The target is the protein-export chaperone SecB from the Bacillus cereus group.

Target sequence: MNRESYEFFIEAVDFKKVEVVSLESRQNENFQPEGKMLDVYLDHKIKDEVVMDGVEMEVKVEFNAFAHKCQDELPNSPGKISDEDKLFEVKFVLKLLYYLNLEDNKKLLIEISNDQEIIDTFVNKNVPINVWPYAREIISNITMKMGFPPLMIPPYKSPVYYGE

Starting minibinder: MEEPLEIEGGTVERAELIEDDDGDLAWLVEARIDGRDYRFLISAESSASGFGVFVRWDLDSPDAAEQFERQLEIVRRIKDLLDAR

Predicted complex (target, then binder):
């Protein structure tokens, strides 16, 4: 991928808003953790395909955080943990809306926005930076309201193509 | 992994690439950071927007929130090193 094309795309992209598409949380009131040591699973991933509609780009990110009883061996998959073994689970989908600024080069911007490599790079490098503060607030707020220490995910930093 | 990886405050003693039950790749990691032993399961998928991870959390610890946050920062550094290989 051409770095100049990516930098041009980023300069044209304007982050407009975040919407909560879905939010589910559950605390297992009958859970009896031994010694209150837990294993916590945290994951996020892109949900569905990126939607391009004219000058608008929508990206969905799904987050999943749950805590479960400690095991001698870490589970190989979150799917091995049944709901009864989870002390709590927080799952949500955030939708980010971006606007492509067509002010100076709308035909070129449209051509670049149809470049799947540029879109994939943006989704992998920039979208997490934009969505992370919202996910951090949601996860910490909900776990604190459940009566636990707030589950604090650290700030996201590590764009491959953005400055050091 | 043929040799331990150096990171801030310690080393990654072992990282084994495994396939989870869903067919996704993950690193099973053993590390020693600031005199403590850790075991992590860290997603190795090339989806660069995210990672799945299991970490230990002690609810009775007076620094429980800081403990979890620090472990995830360590996980992120380890994943960056492993993904770069």
């Amino acid at each position: 991928m051409n770095r100049e094309s990516y930098e041009f795309f980023i300069e044209a992209v304007d982050f407009k808003k975040v919407e909560v598409v879905s939010l589910e949380s559950r605390q297992n009131e009958n859970f009896q953790p031994e010694g209150k040591m837990l294993d916590v699973y945290l994951d996020h991933k892109i949900k569905d395909e990126v939607v391009m509609d004219g000058v608008e780009m929508e990206v969905k990110v799904e987050f999943n955080a749950f805590a479960h009883k400690c095991q001698d061996e870490l589970p190989n998959s979150p799917g091995k943990i049944s709901d009864e073994d989870k002390l709590f689970e927080v799952k949500f989908v955030l939708k980010l809306l971006y606007y492509l600024n067509l002010e100076d080069n709308k035909k070129l911007l449209i051509e670049i926005s149809n470049d799947q490599e540029i879109i994939d790079t943006f989704v992998n490098k920039n979208v997490p930076i934009n969505v992370w503060p919202y996910a951090r607030e949601i996860i910490s707020n909900i776990t604190m309201k459940m009566g636990f220490p707030p589950l604090m995910i650290p700030p996201y930093k590590s764009p491959v193509y953005y400055g050091e | 992994m043929e040799e331990p990886l150096e990171i801030e405050g310690g080393t990654v003693e072992r990282a084994e690439l495994i396939e989870d039950d869903d067919g996704d790749l993950a690193w099973l990691v053993e590390a020693r950071i600031d005199g403590r032993d850790y075991r992590f399961l860290i997603s190795a998928e090339s989806s660069a927007s995210g990672f799945g991870v299991f970490v230990r959390w002690d609810l009775d610890s007076p620094d429980a929130a800081e403990q979890f946050e620090r472990q995830l920062e360590i996980v992120r550094r380890i994943k960056d090193l492993l993904d770069a290989r």

Nothing here is measured in a lab: the structures and all effects on binding are a model's predictions.

## Step 1: D80E

Q: What is the predicted net effect on binding when the starting design takes D80E?

A: No net effect. Position 80 sits on the binder's helix, and neither aspartate nor the longer glutamate keeps a lasting hold on the target. The starting design remains the baseline, the best so far on which each step builds.

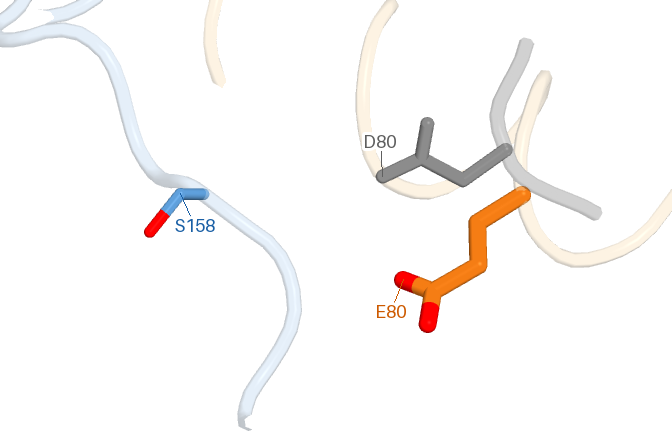
D80E near target S158, with the old side chain in gray, the new one in orange and target residues in blue. Dashes in these pictures mark polar contacts in a single prediction; only those that persist from model to model count as bonds in the text.

## Step 2: F54W

Q: Is F54W predicted to make this binder stickier to the target?

A: Yes, stickier. Position 54 lies on the binder's fifth strand, which pairs backbone to backbone with a target strand. Phenylalanine rests among target Y41, F66, H68, P75, S77 and P78. Tryptophan keeps most of these neighbors, trades F66 for L74 and hydrogen-bonds to H68. Its broader ring and polar NH probably suit this partly polar patch. F54W joins the baseline.

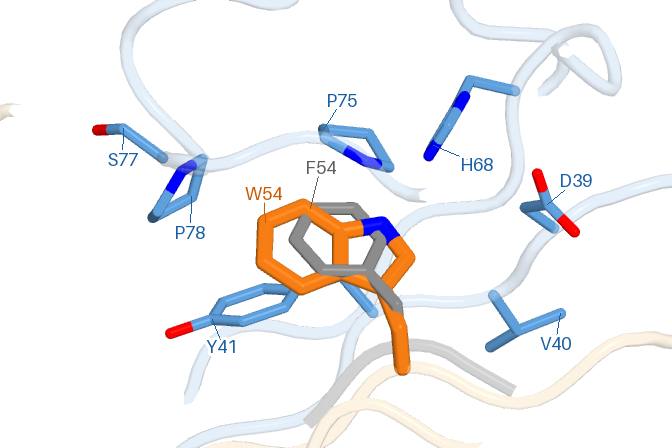
F54W with target Y41, H68, P75, S77 and P78.

## Step 3: L72W

Q: For the L72W variant, which way does predicted binding move?

A: Downward: it deteriorates. Leucine on the binder's helix lies against target I153 and P154. Tryptophan meets W132 and Y156 instead, and binder F68 loses target M152. The big ring may not fit where leucine does, so the baseline stands.

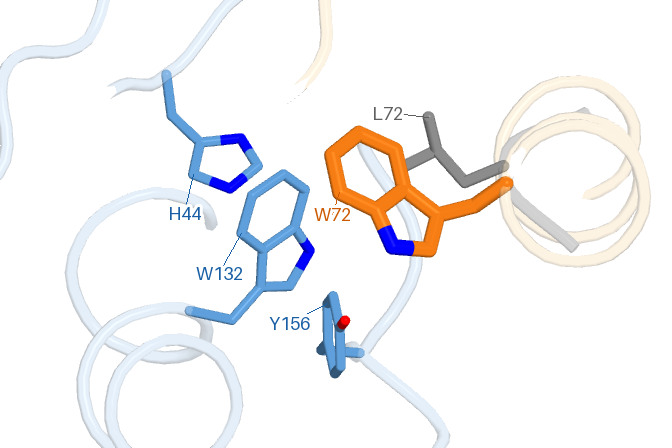
L72W with target H44, W132 and Y156, the old binder overlaid on the new pose.

## Step 4: D80E

Q: On the baseline carrying W54, is D80E a predicted gain or loss for binding?

A: Seemingly a loss. Aspartate only grazes target P159, and glutamate only grazes K157. Elsewhere, binder W54, R56 and W57 each give up a contact, but nothing at position 80 explains why. The substitution is dropped.

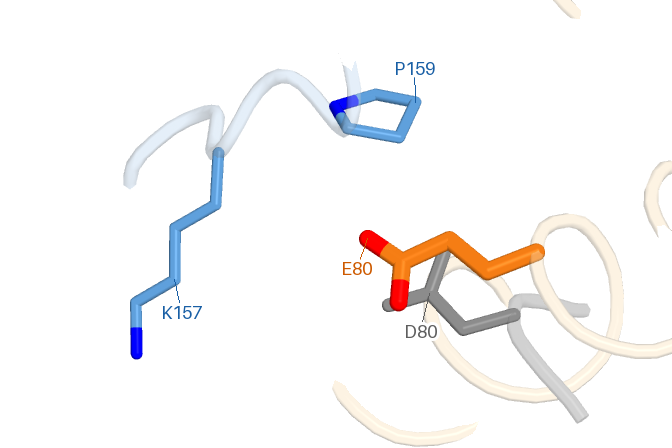
D80E with target K157 and P159.

## Step 5: D20L/R56V

Q: What would you expect D20L/R56V to do to the strength of binding?

A: Probably weaken it. On the binder's second strand, L20 sits more firmly against target N76 than aspartate does. On the fifth, R56 touches target M37 and C70, forms a salt bridge with D39 and hydrogen-bonds to the Q71 backbone; valine keeps only M37. Binder R39 takes over those polar partners, apparently not enough to compensate, though the two substitutions cannot be separated here. Neither is kept.

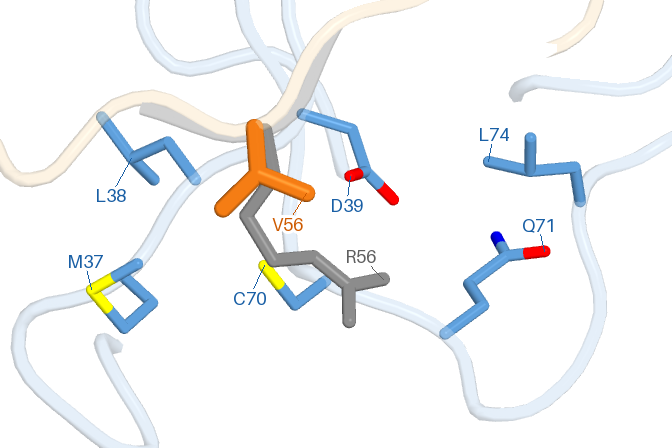
R56V with target M37, D39, C70 and Q71.

## Step 6: R56V/D80E

Q: What is the modelled net effect on binding of R56V/D80E?

A: A net loss. Valine again lacks the reach and charge to engage target D39 and Q71, while binder position 80 just brushes target P159 either way. Both pairs containing R56V fall behind, which suggests the arginine is useful, but D80E also loses alone on this baseline. R56 and D80 stay.

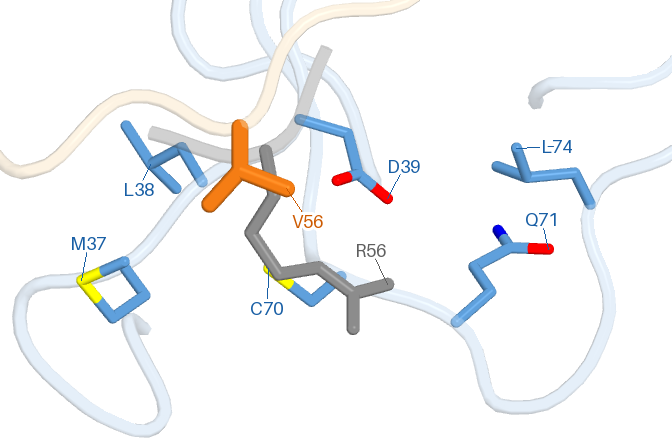
R56V beside target M37, D39, C70 and Q71.

## Step 7: F51D/V55Y

Q: Does F51D/V55Y make the binder stickier in the model?

A: No, far less sticky. Both positions belong to the pairing strand: binder F51 makes backbone hydrogen bonding with target H44 and leans on it, while V55 pairs with target V40. The variant cannot be placed reliably, so its contacts are unknown. Aspartate is a poor strand former and tyrosine is much bulkier than valine, so either could disturb the pairing. The baseline holds.

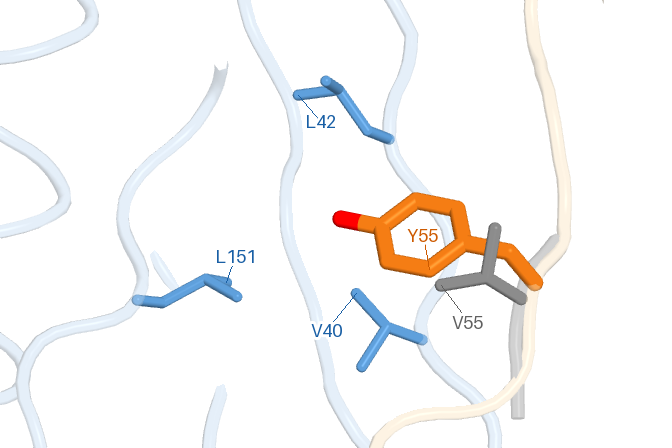
V55Y with target V40, L42 and L151.

## Step 8: D21T/F51E

Q: For D21T/F51E, what is the direction of any predicted change in binding?

A: No real change. In a binder loop, threonine gives up D21's salt bridge to target K80, while binder D60 gains one to target K36. E51 preserves both the backbone pairing and the contact with target H44, which suggests that position 51 need not be aromatic. With no gain, the pair is left behind.

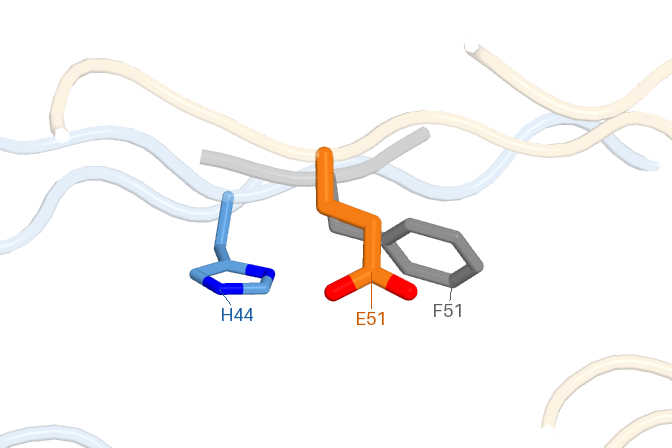
F51E with target H44.

## Step 9: G50S/F68Y

Q: Would you call G50S/F68Y a gain or a loss for predicted binding?

A: A loss, it seems. Serine on the binder's pairing strand adds contact with target K45. On the helix, F68 nestles among target V40, L151 and M152, whereas tyrosine moves to L42, I153 and P154. A hydroxyl may be unwelcome in that greasy pocket, although replacing the flexible glycine could matter too. Neither carries forward.

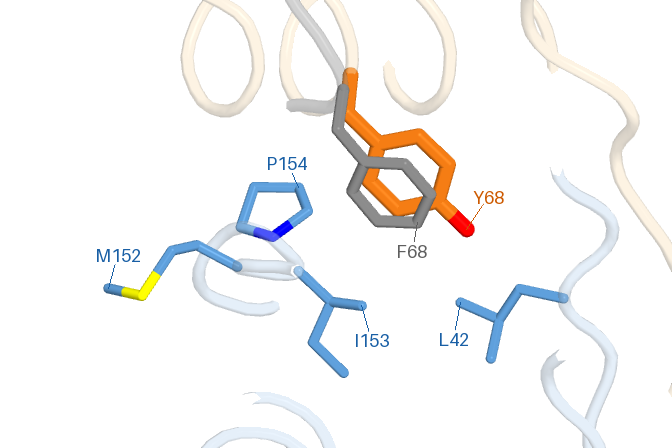
F68Y with target L42, M152, I153 and P154, the old binder overlaid on the new pose.

## Step 10: D20L/W57L

Q: What do you expect D20L/W57L to do to binding strength?

A: Probably strengthen it, and by a lot. Binder D20 hardly reaches target N76, but leucine settles against P75 and S77. Nearby, binder I18 gains target P75, and D21 trades its K80 salt bridge for a hydrogen bond to the S77 backbone. On the pairing strand, L57 keeps the backbone link to target L38 and contact with V40, while shedding tryptophan's contacts with F88, P149 and L151.

A nonpolar residue may suit the target's proline-containing loop, and a smaller one at 57 may let the strand seat more comfortably. D20L also appears in the losing pair of step 5, and neither substitution is tested alone, so the credit goes to the pair. Both enter the baseline.

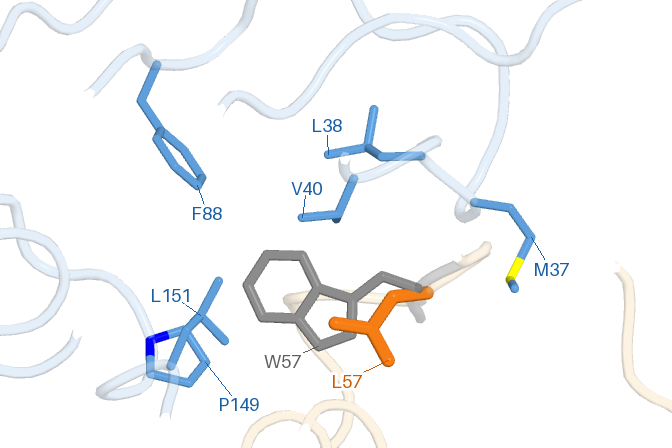
W57L with target L38, V40, F88, P149 and L151.

## Step 11: E69W

Q: What is the computed net effect on binding when the baseline takes E69W?

A: A net loss. E69 on the binder's helix touches target P154 and forms a salt bridge with R136. Tryptophan spreads across target M152 through P155 but cannot supply the charge. The added surface apparently fails to repay the lost ion pair, so E69 stays.

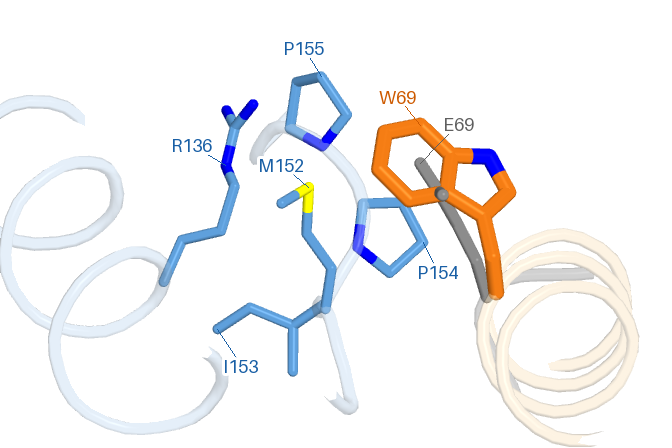
E69W with target R136, M152, I153, P154 and P155.

## Step 12: D58Y/A65V

Q: Is D58Y/A65V expected to make the binder stickier?

A: No, much less sticky. In the loop after the binder's pairing strand, tyrosine presses on target K36 and M37, which aspartate only skims. On the helix, A65 lies lightly by target P149 through L151, while valine meets M152. The whole binder repositions, perhaps because one or both larger side chains crowd the interface. The pair is discarded.

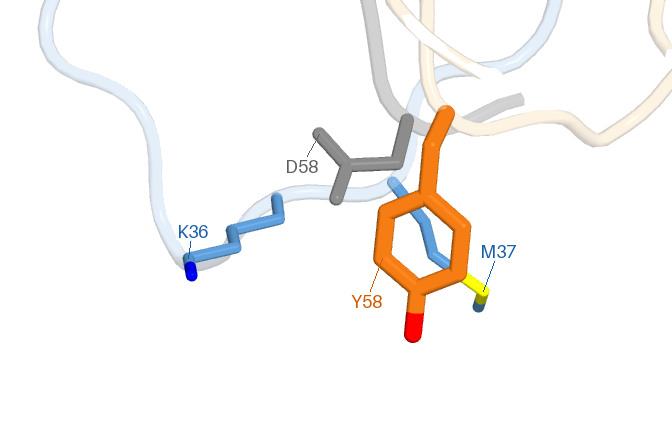
D58Y with target K36 and M37.

## Step 13: F68I

Q: For F68I, in which direction does modelled binding go?

A: Downward. Phenylalanine on the binder's helix reaches target V40, L151, M152 and I153. Isoleucine touches L42 and P154 instead, and the binder sits differently. Together with the tyrosine variant, this suggests that the pocket prefers a flat, wholly nonpolar ring. F68 remains.

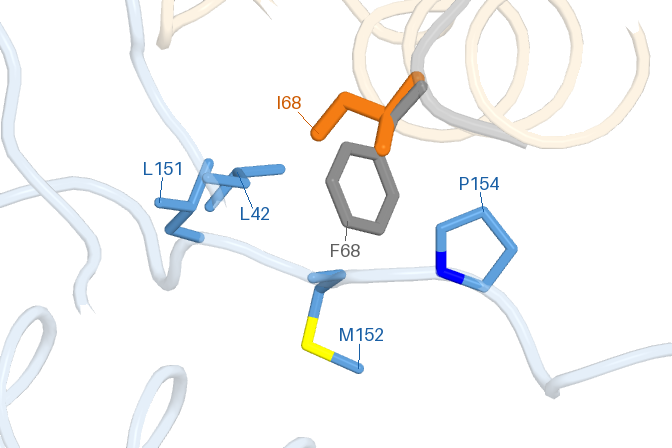
F68I with target L42, L151, M152 and P154, the old binder overlaid on the new pose.

## Step 14: D58E

Q: Is D58E a gain or a loss for binding, going by the prediction?

A: Seemingly a large loss. Glutamate brings this binder loop position into fuller contact with target K36 and M37, which hardly accounts for such a drop. Short aspartates often stabilize turns, so the cost may lie in the loop's shape, an idea that also fits the tyrosine variant. D58 is retained.

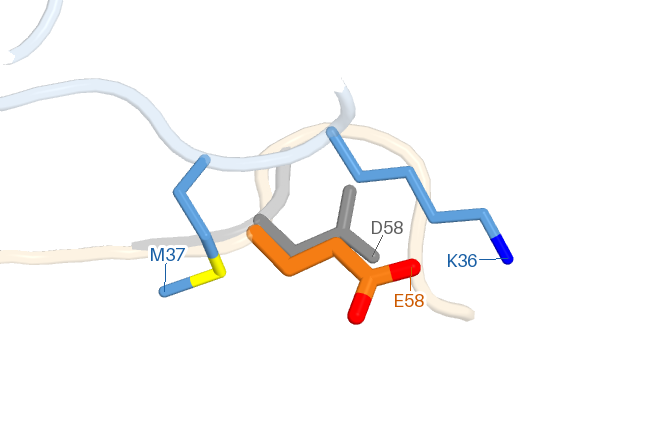
D58E with target K36 and M37.

## Step 15: R14Y/A64S

Q: What would you expect from R14Y/A64S for the strength of binding?

A: Probably a severe weakening. R14 on the binder's second strand forms a salt bridge with target E73, while tyrosine finds no regular partner. On the helix, A64 rests against target P149, and the more polar serine largely slips away. Either loss could be responsible, and the baseline is unchanged.

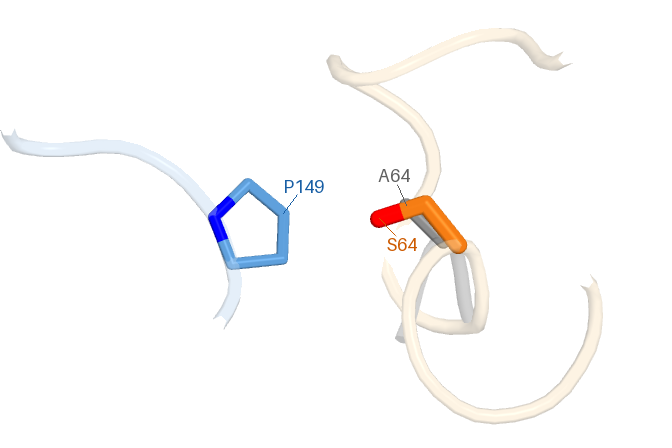
A64S with target P149.

## Step 16: G50H/L57I

Q: What net effect on binding is predicted for G50H/L57I?

A: A net loss. At the start of the binder's pairing strand, histidine adds contact with target K45. Binder I57 matches leucine's links to target L38 and V40. These contacts leave the result unexplained, though both pairs that replace G50 do worse, hinting that its flexibility helps. Neither substitution is adopted.

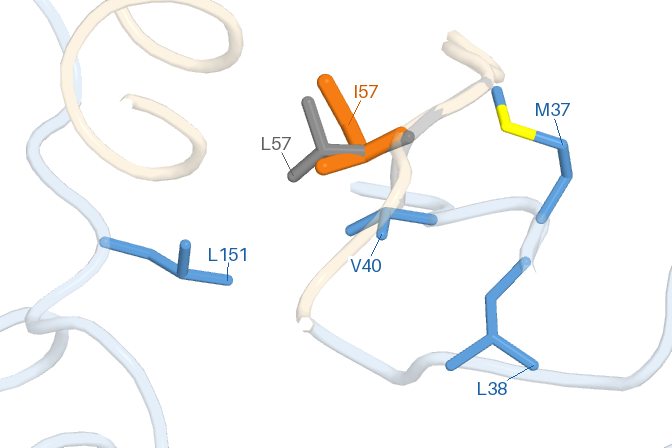
L57I with target M37, L38, V40 and L151.

## Step 17: L59K

Q: Does L59K make for a stickier binder, as modelled?

A: No, a far less sticky one. L59, in the loop before the binder's helix, lies between target L38 and L151. Lysine keeps L38 and gains backbone hydrogen bonding with target K36, but loses L151. Placing a charge on this hydrophobic patch is the likely cost, and L59 stays.

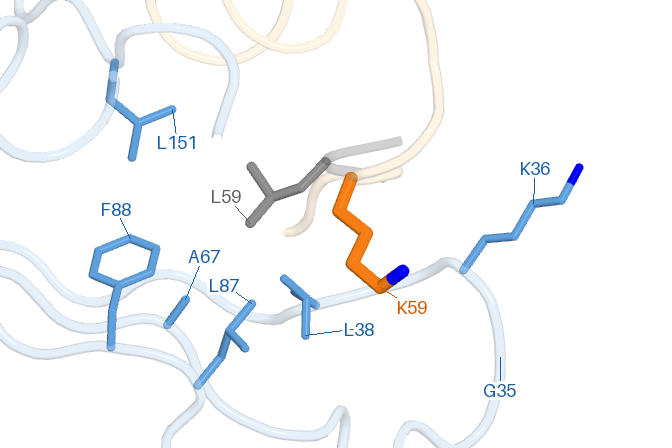
L59K with target K36, L38, F88 and L151.

## What this target wants

The best design overall is the step 10 baseline, carrying D20L/F54W/W57L. It is predicted to bind far better than the start, with a confidently modelled interface.

Final sequence: MEEPLEIEGGTVERAELIELDDGDLAWLVEARIDGRDYRFLISAESSASGFGVWVRLDLDSPDAAEQFERQLEIVRRIKDLLDAR

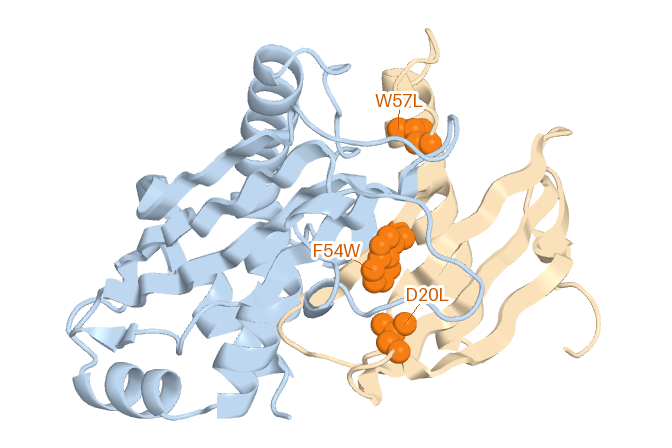
The final complex, with the target in pale blue, the binder in pale orange and side chains that differ from the start as orange spheres.

The predictions favor an intact pairing strand, with binder positions 51, 53, 55 and 57 bonded to the backbone of target H44, L42, V40 and L38. Along it, tryptophan at 54 offers both a broad ring and a hydrogen bond to target H68, and arginine at 56 complements target D39. Leucines at 20 and 57 are favored as a pair, with L20 against target P75 and S77.

The hydrophobic surface formed by target L38, V40 and P149 through P154 appears to want nonpolar side chains of the right shape: leucine at binder 59 and 72, phenylalanine at 68 and, less certainly, alanine at 64. Around it, the models favor keeping binder E69 opposite target R136 and, probably, binder R14 opposite target E73.

They argue against a charge at binder 59, tryptophan at 69 or 72, a longer side chain at 58 and, more tentatively, replacing G50. Extra contact alone is a poor guide, since several losing variants touch more of the target at the substituted position, while the best design has a smaller side chain at 57.